Scientist: The target is an integrase catalytic domain-containing protein from Lactobacillales, possibly just one domain of it: MIHRDFFAPMPNMKWHTDITEFHLNGEKLYLSPILDGCGGDIVSYSISRHPDMDLVMTMLDKAFVKETALNNCTFHTDQGCQYQSPQYQRALKLQGITQSMSRKGNSMDDDLMENFFGLLKTEMFYDQEYKYHSLQELTQAIKEYIEYYNEERIKSRLKGLTPKEYRNQASINPVF

The starting binder is a nanobody: EVQLVESGGGLVQAGGSLRLSCVASGIISSDAYLAWYRQPPGNERDWVATIILGLIRYADSVKGRFTVSRDNAKNTLYLQMNSLEPEDTATYYCWDDDRFIWGQGTLVTVSS

This is the structural model for those sequences.
């Protein structure tokens, strides 16, 4: 029986991040989002041609200007080198965030991010690459998809709410 | 379409100062993520500084010497560069992360 322990009862208690790659006409584009474990909304994201520290730090900058009181937040990643860097770890520490890194094959929290990447790619990228004539067009489409996902996409698991609506409701009435 | 145009580059001697401007052709929202990057000759583009709302962050190599600011009324991002060193020689670009656009760049050459 699978537990619901990878979902959080309130927003900003469990965050997840990972990097995914898009391959378009011999070029590569990377997406690094933060997913909130409460309702699965995307808190922030960054997009770049380079899977470097700038990609991850841009994502964090965007999150930290809009989300406060993160001292009870656990931020989960794999063991990627970006997440092991002193720069990343110091940024989390300054916010009071507890860092969590999965061991090989050992965390169901990785499934939430992988499910989001799968959904995104299935709905706007796979078998649709011909629509994108540049990485800039792909970037814009990814941004539009994430806005749609957060604000308009209804999920049965969320009782007909969007991820953003569920997040807002859970802030007032946590799921115990 | 919104365009970004950098200016203020030029030749300067070590220890000198320059102020770069990045003017947007349209309105940039007050919460836009704006940044300066630079590309030294023959090298990759390096991050220099970021400004978003009340957050300002600098690369270690420029901290204490460079200051980023913005003037929302003029749709302009600034980079004040003081105590310039030859290793600061690069083409400087501004970046709007929300629109995913670069400016065309302005060359800064710091002579010894």
């Amino acid at each position: 029986m699978i537990h619901r322990d990878f979902f959080a009862p309130m927003p900003n208690m469990k965050w997840h991040t990972d990097i995914t790659e898009f391959h378009l006409n011999g070029e590569k584009l990377y997406l690094s989002p933060i997913l909130d474990g409460c309702g699965g909304d995307i808190v922030s994201y960054s997009i770049s041609r380079h899977p470097d520290m700038d990609l991850v730090m841009t994502m964090l900058d965007k999150a930290f200007v809009k989300e406060t009181a993160l001292n009870n937040c656990t931020f989960h990643t794999d063991q990627g080198c970006q997440y092991q860097s002193p720069q990343y770890q110091r940024a989390l520490k300054l916010q009071g965030i507890t860092q969590s890194m999965s061991r090989k094959g050992n965390s169901m929290d990785d499934d939430l991010m992988e499910n989001f990447f799968g959904l995104l790619k299935t709905e706007m990228f796979y078998d649709q690459e011909y629509k994108y004539h540049s990485l800039q067009e792909l970037t814009q489409a990814i941004k539009e998809y994430i806005e749609y996902y957060n604000e308009e996409r209804i999920k049965s698991r969320l009782k007909g709410l969007t991820p953003k609506e569920y997040r807002n409701q859970a802030s007032i009435n946590p799921v115990f | 379409e919104v365009q970004l145009v950098e200016s203020g580059g030029g030749l300067v001697q070590a220890g000198g100062s320059l102020r770069l401007s990045c003017v947007a052709s349209g309105i940039i929202s007050s919460d836009a993520y704006l940044a300066w990057y630079r590309q030294p000759p023959g090298n990759e583009r390096d991050w220099v500084a970021t400004i978003i709302l009340g957050l300002i962050r600098y690369a270690d190599s420029v901290k204490g010497r460079f200051t980023v600011s913005r003037d929302n009324a003029k749709n302009t991002l600034y980079l004040q560069m003081n105590s310039l060193e030859p290793e600061d020689t690069a083409t400087y670009y501004c970046w709007d992360d929300d629109r995913f656009i670069w400016g065309q760049g302005t060359l800064v050459t710091v002579s010894s």

Where do they meet?

Colleague: Mostly along a target helix bearing M57, T58, D61, K62 and V65, which faces the binder's CDR1 and CDR2. CDR3 reaches target K62, the strand residue I47, and T139 and K143 on another helix. Numbering is sequential along each chain, with no antibody scheme. All structures and binding effects here are computed, not measured, and may be mistaken.

Scientist: The starting design is our reference until a candidate beats it. What does the binder replacement Y33H do in CDR1?

Colleague: Predicted binding is reduced. The tyrosine hydrogen-bonds to target T58 and D61 and rests against both, as well as K62. With histidine there is no reliable pose, so I cannot say which contacts survive.

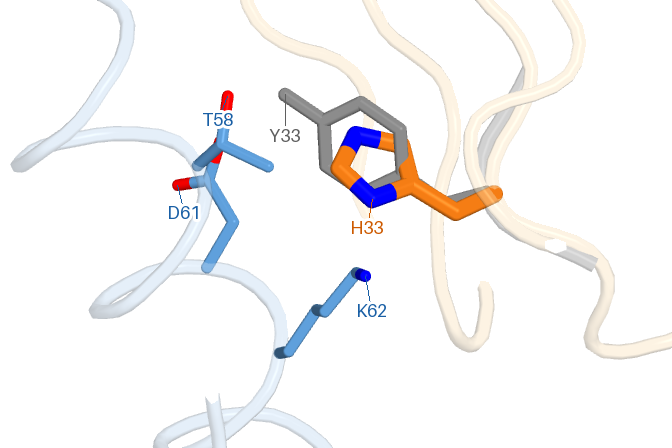
Y33H overlaid on the earlier pose near target T58, D61 and K62, with the old side chain gray, the new one orange and target residues blue. These views use one predicted model apiece and draw its polar contacts as dashes; a bond that most other predictions lack is treated as absent in the text.

Scientist: And Y33L?

Colleague: Predicted binding is greatly improved, and this becomes the reference. Leucine keeps only the packing against target K62, giving up the hydrogen bonds, while binder D97 loses its packing on K62 and a backbone hydrogen bond to K143. Those losses do not explain the gain. Perhaps a compact, nonpolar side chain fits this spot more easily than a polar ring.

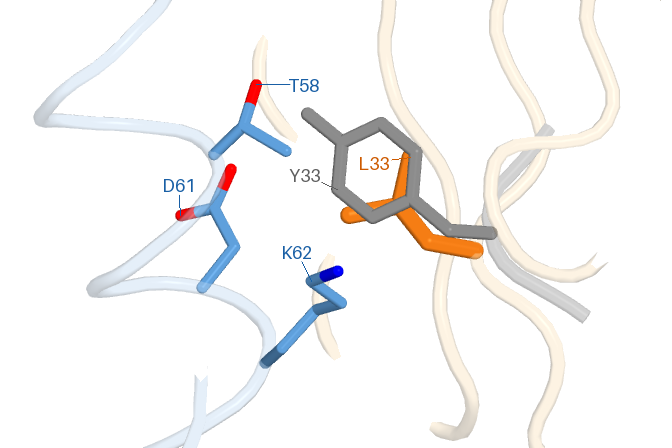
Y33L beside target T58, D61 and K62.

Scientist: What about L33Y together with R99T in CDR3?

Colleague: That candidate is expected to be a much weaker binder. It gives up leucine's contact with target K62 and an arginine that only grazes Q136 and K143, and no dependable pose emerges. Undoing the favorable leucine replacement plausibly contributes, but the threonine's share is unknown.

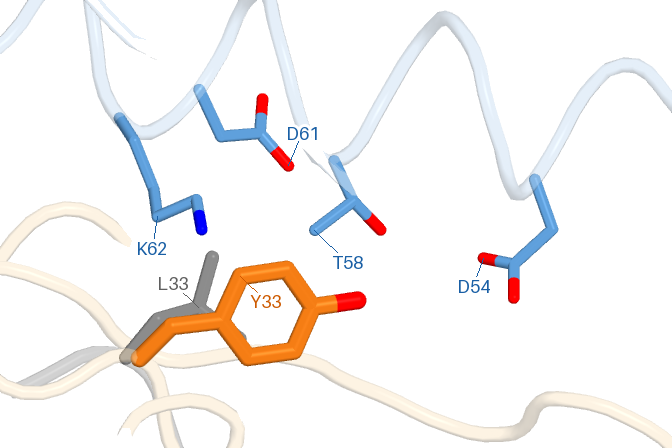
L33Y overlaid on the earlier pose near target D54, T58, D61 and K62.

Scientist: Elsewhere in CDR3, how does D97W fare?

Colleague: Predicted binding is sharply reduced. The aspartate forms a salt bridge with target K62, whereas the tryptophan candidate has no trustworthy pose. Removing the lysine's charge partner and adding a bulky ring could both hurt.

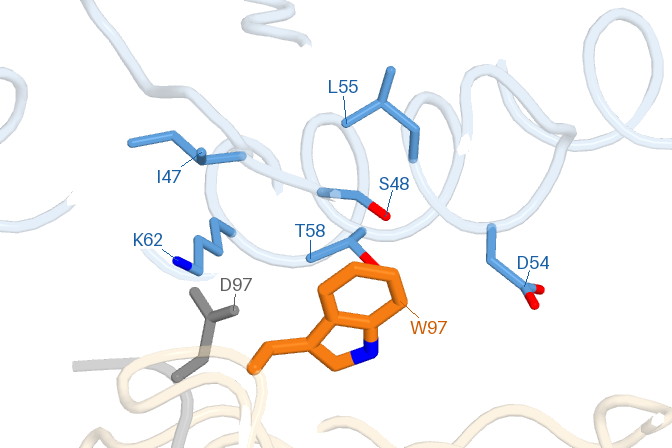
D97W among target I47, S48, D54, T58 and K62.

Scientist: What happens with L55T in CDR2?

Colleague: We expect a far weaker binder. Leucine lies against target D61 and V65, but threonine makes no lasting contact with the target. It is shorter and more polar, and probably cannot cover that stretch of helix.

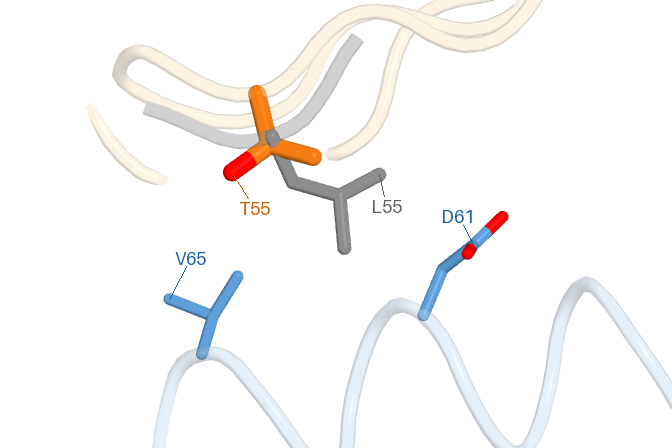
L55T next to target D61 and V65.

Scientist: And L53G in the same loop?

Colleague: Here predicted binding is heavily reduced. This leucine also leans on target V65, and glycine, with no side chain, holds no consistent contact. That likely uncovers a hydrophobic surface, and may loosen the loop too.

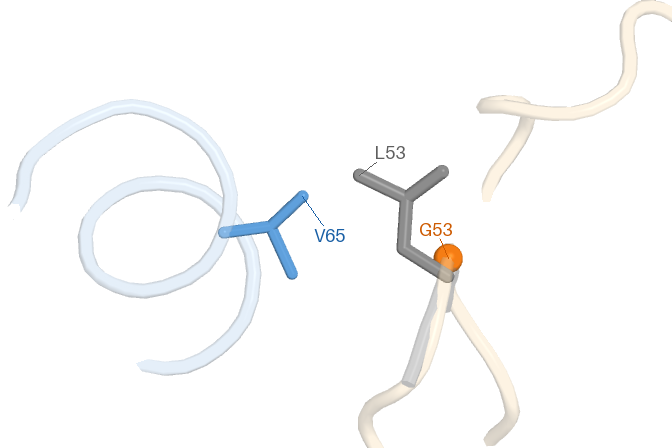
L53G next to target V65.

Scientist: What does L55W do?

Colleague: It improves predicted binding and joins L33 in the reference. Tryptophan keeps leucine's packing on target D61 and V65, extends to F64, and hydrogen-bonds to D61. Its broad ring and NH group seem suited to a patch where hydrophobic residues adjoin an acid. Binder R57 also gains packing against D61, and D97 recovers its backbone hydrogen bond to K143.

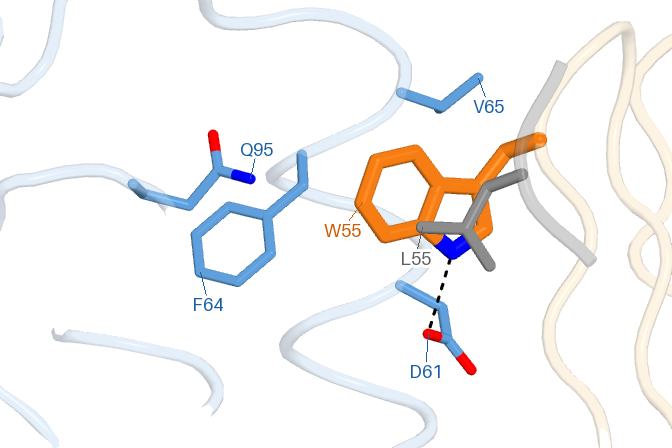
L55W with target D61, F64, V65 and Q95.

Scientist: How about L53R?

Colleague: A weaker binder is expected. Arginine lies against target V65 just as leucine does, so the contacts alone do not account for the decline. A branched hydrocarbon may simply be a better neighbor for valine than a flexible, charged chain.

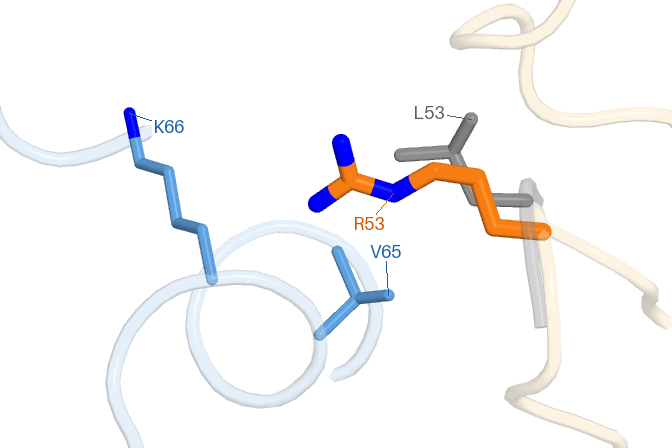
L53R near target V65 and K66.

Scientist: Suppose L33R comes with F100W in CDR3?

Colleague: Predicted binding is greatly reduced. In the reference, L33 now touches target T58 and K62, while F100 nestles against L29, I47, S48 and T139. The candidate cannot be placed with confidence. Arginine near K62 could bring charge repulsion, but this pair does not separate the two effects.

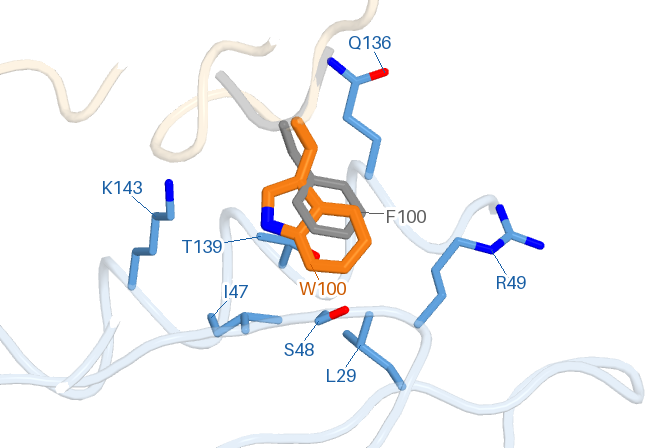
F100W overlaid on the earlier pose near target L29, I47, S48, R49 and T139.

Scientist: What is the outcome for W55F?

Colleague: It is expected to bind much more weakly. Phenylalanine still covers target D61 and V65, but loses both the contact with F64 and the hydrogen bond to D61. Being aromatic is apparently not enough: tryptophan's reach, its NH, or both seem to matter.

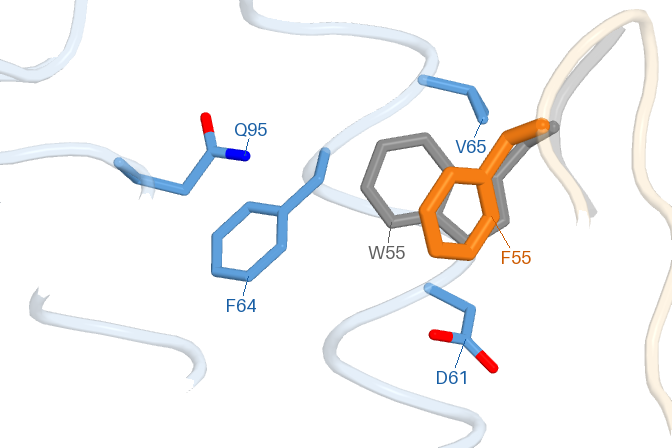
W55F with target D61, F64, V65 and Q95.

Scientist: And I101W in CDR3?

Colleague: Predicted binding is reduced by a wide margin. Isoleucine only brushes target Q136, while tryptophan settles against it. The added contact does not explain the loss, though such bulk might disturb the loop. Touching more of the target is no guarantee of benefit.

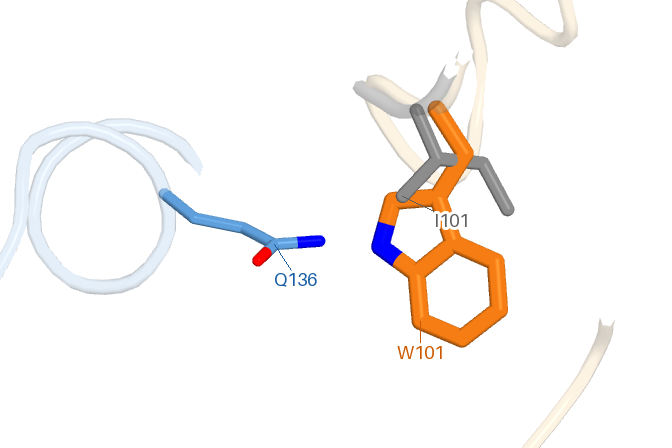
I101W beside target Q136.

Scientist: Where does D97E leave us?

Colleague: With reduced predicted binding. Glutamate keeps the salt bridge to target K62 and adds packing on T58 and K62, and binder D98 gains a salt bridge to K143. However, position 97 loses its backbone hydrogen bond to K143. I infer that the longer side chain shifts the loop, so geometry may matter as well as charge.

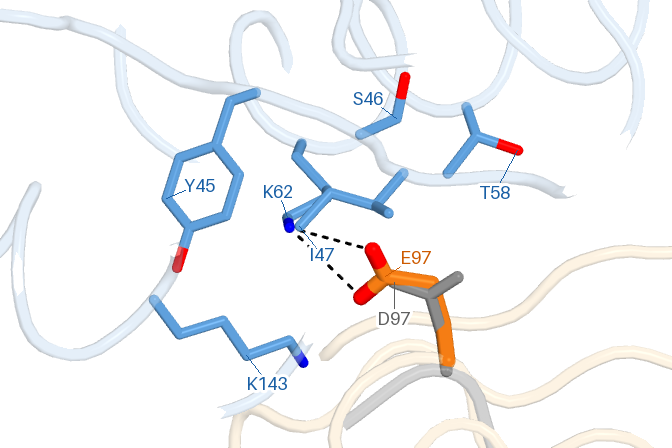
D97E near target I47, T58, K62 and K143.

Scientist: What does I52Y do in CDR2?

Colleague: It is expected to make a far weaker binder. Both residues sit against target K62 and V65, so the contacts offer no clear reason. The larger, rigid ring may fit poorly where isoleucine meets the helix.

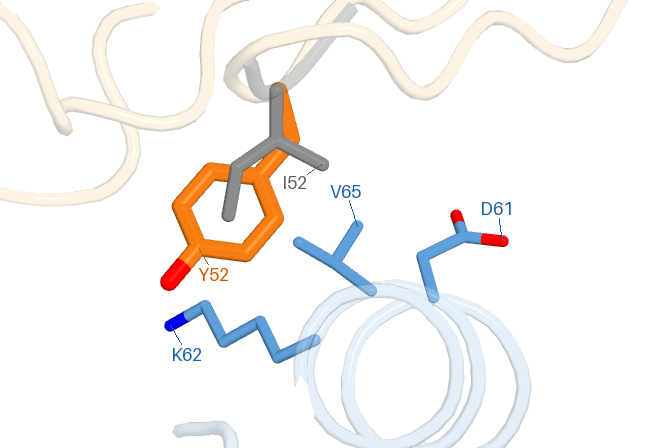
I52Y beside target D61, K62 and V65.

Scientist: And D97L?

Colleague: Predicted binding is strongly reduced. Aspartate supplies the salt bridge to target K62 and the backbone hydrogen bond to K143; with leucine, the pose is uncertain. Leucine has a similar shape but no charge. Taken with tryptophan and glutamate, that suggests this position favors a short acid.

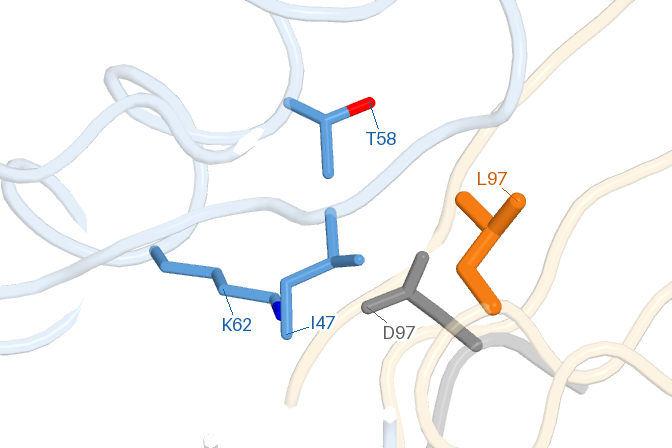
D97L overlaid on the earlier pose near target I47, T58 and K62.

Scientist: How does R57V in CDR2 compare?

Colleague: A much weaker binder is expected. Arginine stretches along target M57 and D61 and forms a salt bridge with D61. Valine has neither that length nor that charge, which may be why the candidate finds no convincing pose.

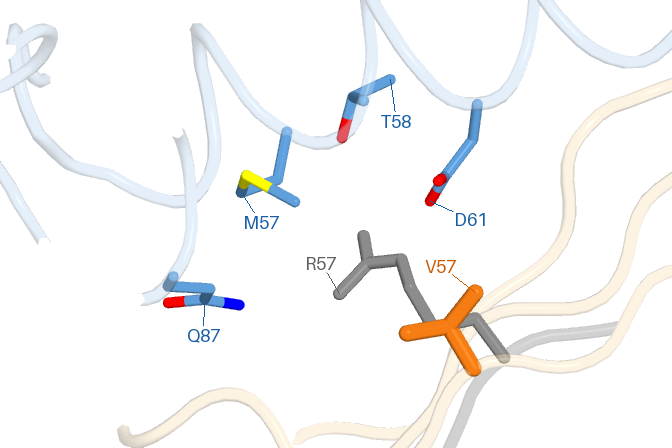
R57V near target M57, T58, D61 and Q87.

Scientist: What about R99L together with F100W?

Colleague: Predicted binding is improved, and both replacements enter the reference. Position 99 keeps the backbone hydrogen bond to target Q136 that it now has in the reference, a bond that needs no particular side chain. At 100, tryptophan retains L29, I47 and T139, gives up S48, reaches R49, L135 and Q136, and hydrogen-bonds to the I47 backbone. It plausibly fills this partly hydrophobic patch better, though neither replacement is tested alone. The result also points to L33R as the likelier problem in the earlier pairing with F100W.

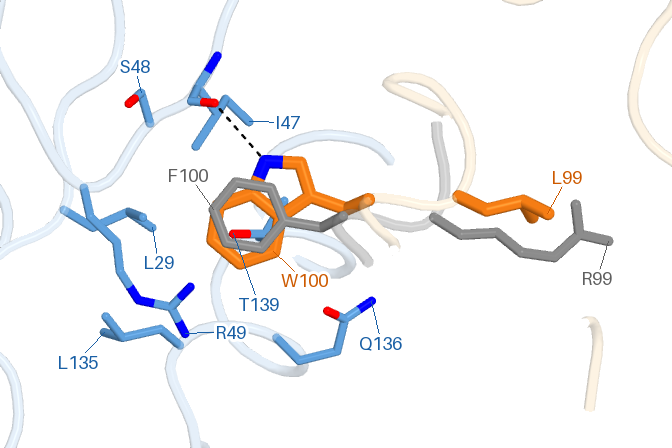
R99L and F100W with target L29, I47, S48, R49, L135, Q136 and T139.

Scientist: Which design is best overall?

Colleague: The one carrying Y33L, L55W, R99L and F100W. It has a confidently modelled interface and is expected to be a much stronger binder than the starting design: EVQLVESGGGLVQAGGSLRLSCVASGIISSDALLAWYRQPPGNERDWVATIILGWIRYADSVKGRFTVSRDNAKNTLYLQMNSLEPEDTATYYCWDDDLWIWGQGTLVTVSS

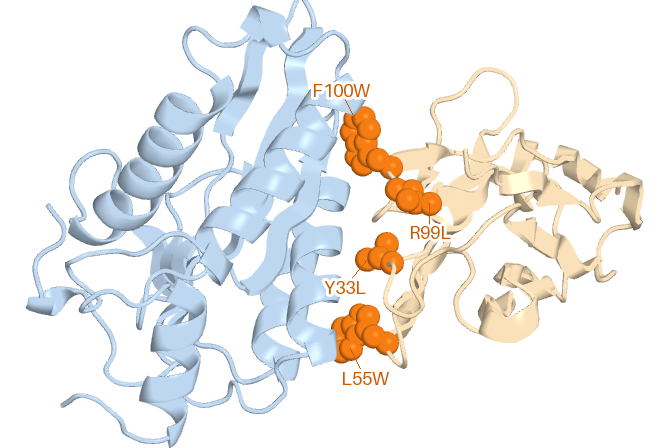
The whole final complex, with the target pale blue, the binder pale orange and side chains that differ from the start as orange spheres.

Scientist: So what does this target want from a binder?

Colleague: The predictions favor nonpolar cover of the helix from T58 to V65, combined with well-placed charges. On the binder, that means leucine at 33 against target T58 and K62, and the branched hydrophobic I52 and L53 against V65. Tryptophan at 55 reaches target F64 and hydrogen-bonds to D61. The long, basic R57 pairs with target D61, and the short, acidic D97 with K62.

In CDR3, they favor L99 and W100 as a pair, with the ring lying among target L29, I47, L135 and T139, and the loop's backbone hydrogen-bonding to Q136 and K143. Binder framework residue Y37 also hydrogen-bonds to target D54, although its importance is untested.

They disfavor polar rings, and probably positive charge, at binder position 33, bulky aromatics at 52, 97 and 101, glycine or arginine at 53, and smaller substitutes for tryptophan at 55. They also argue against removing the charge at 57 or 97, or lengthening the acid at 97.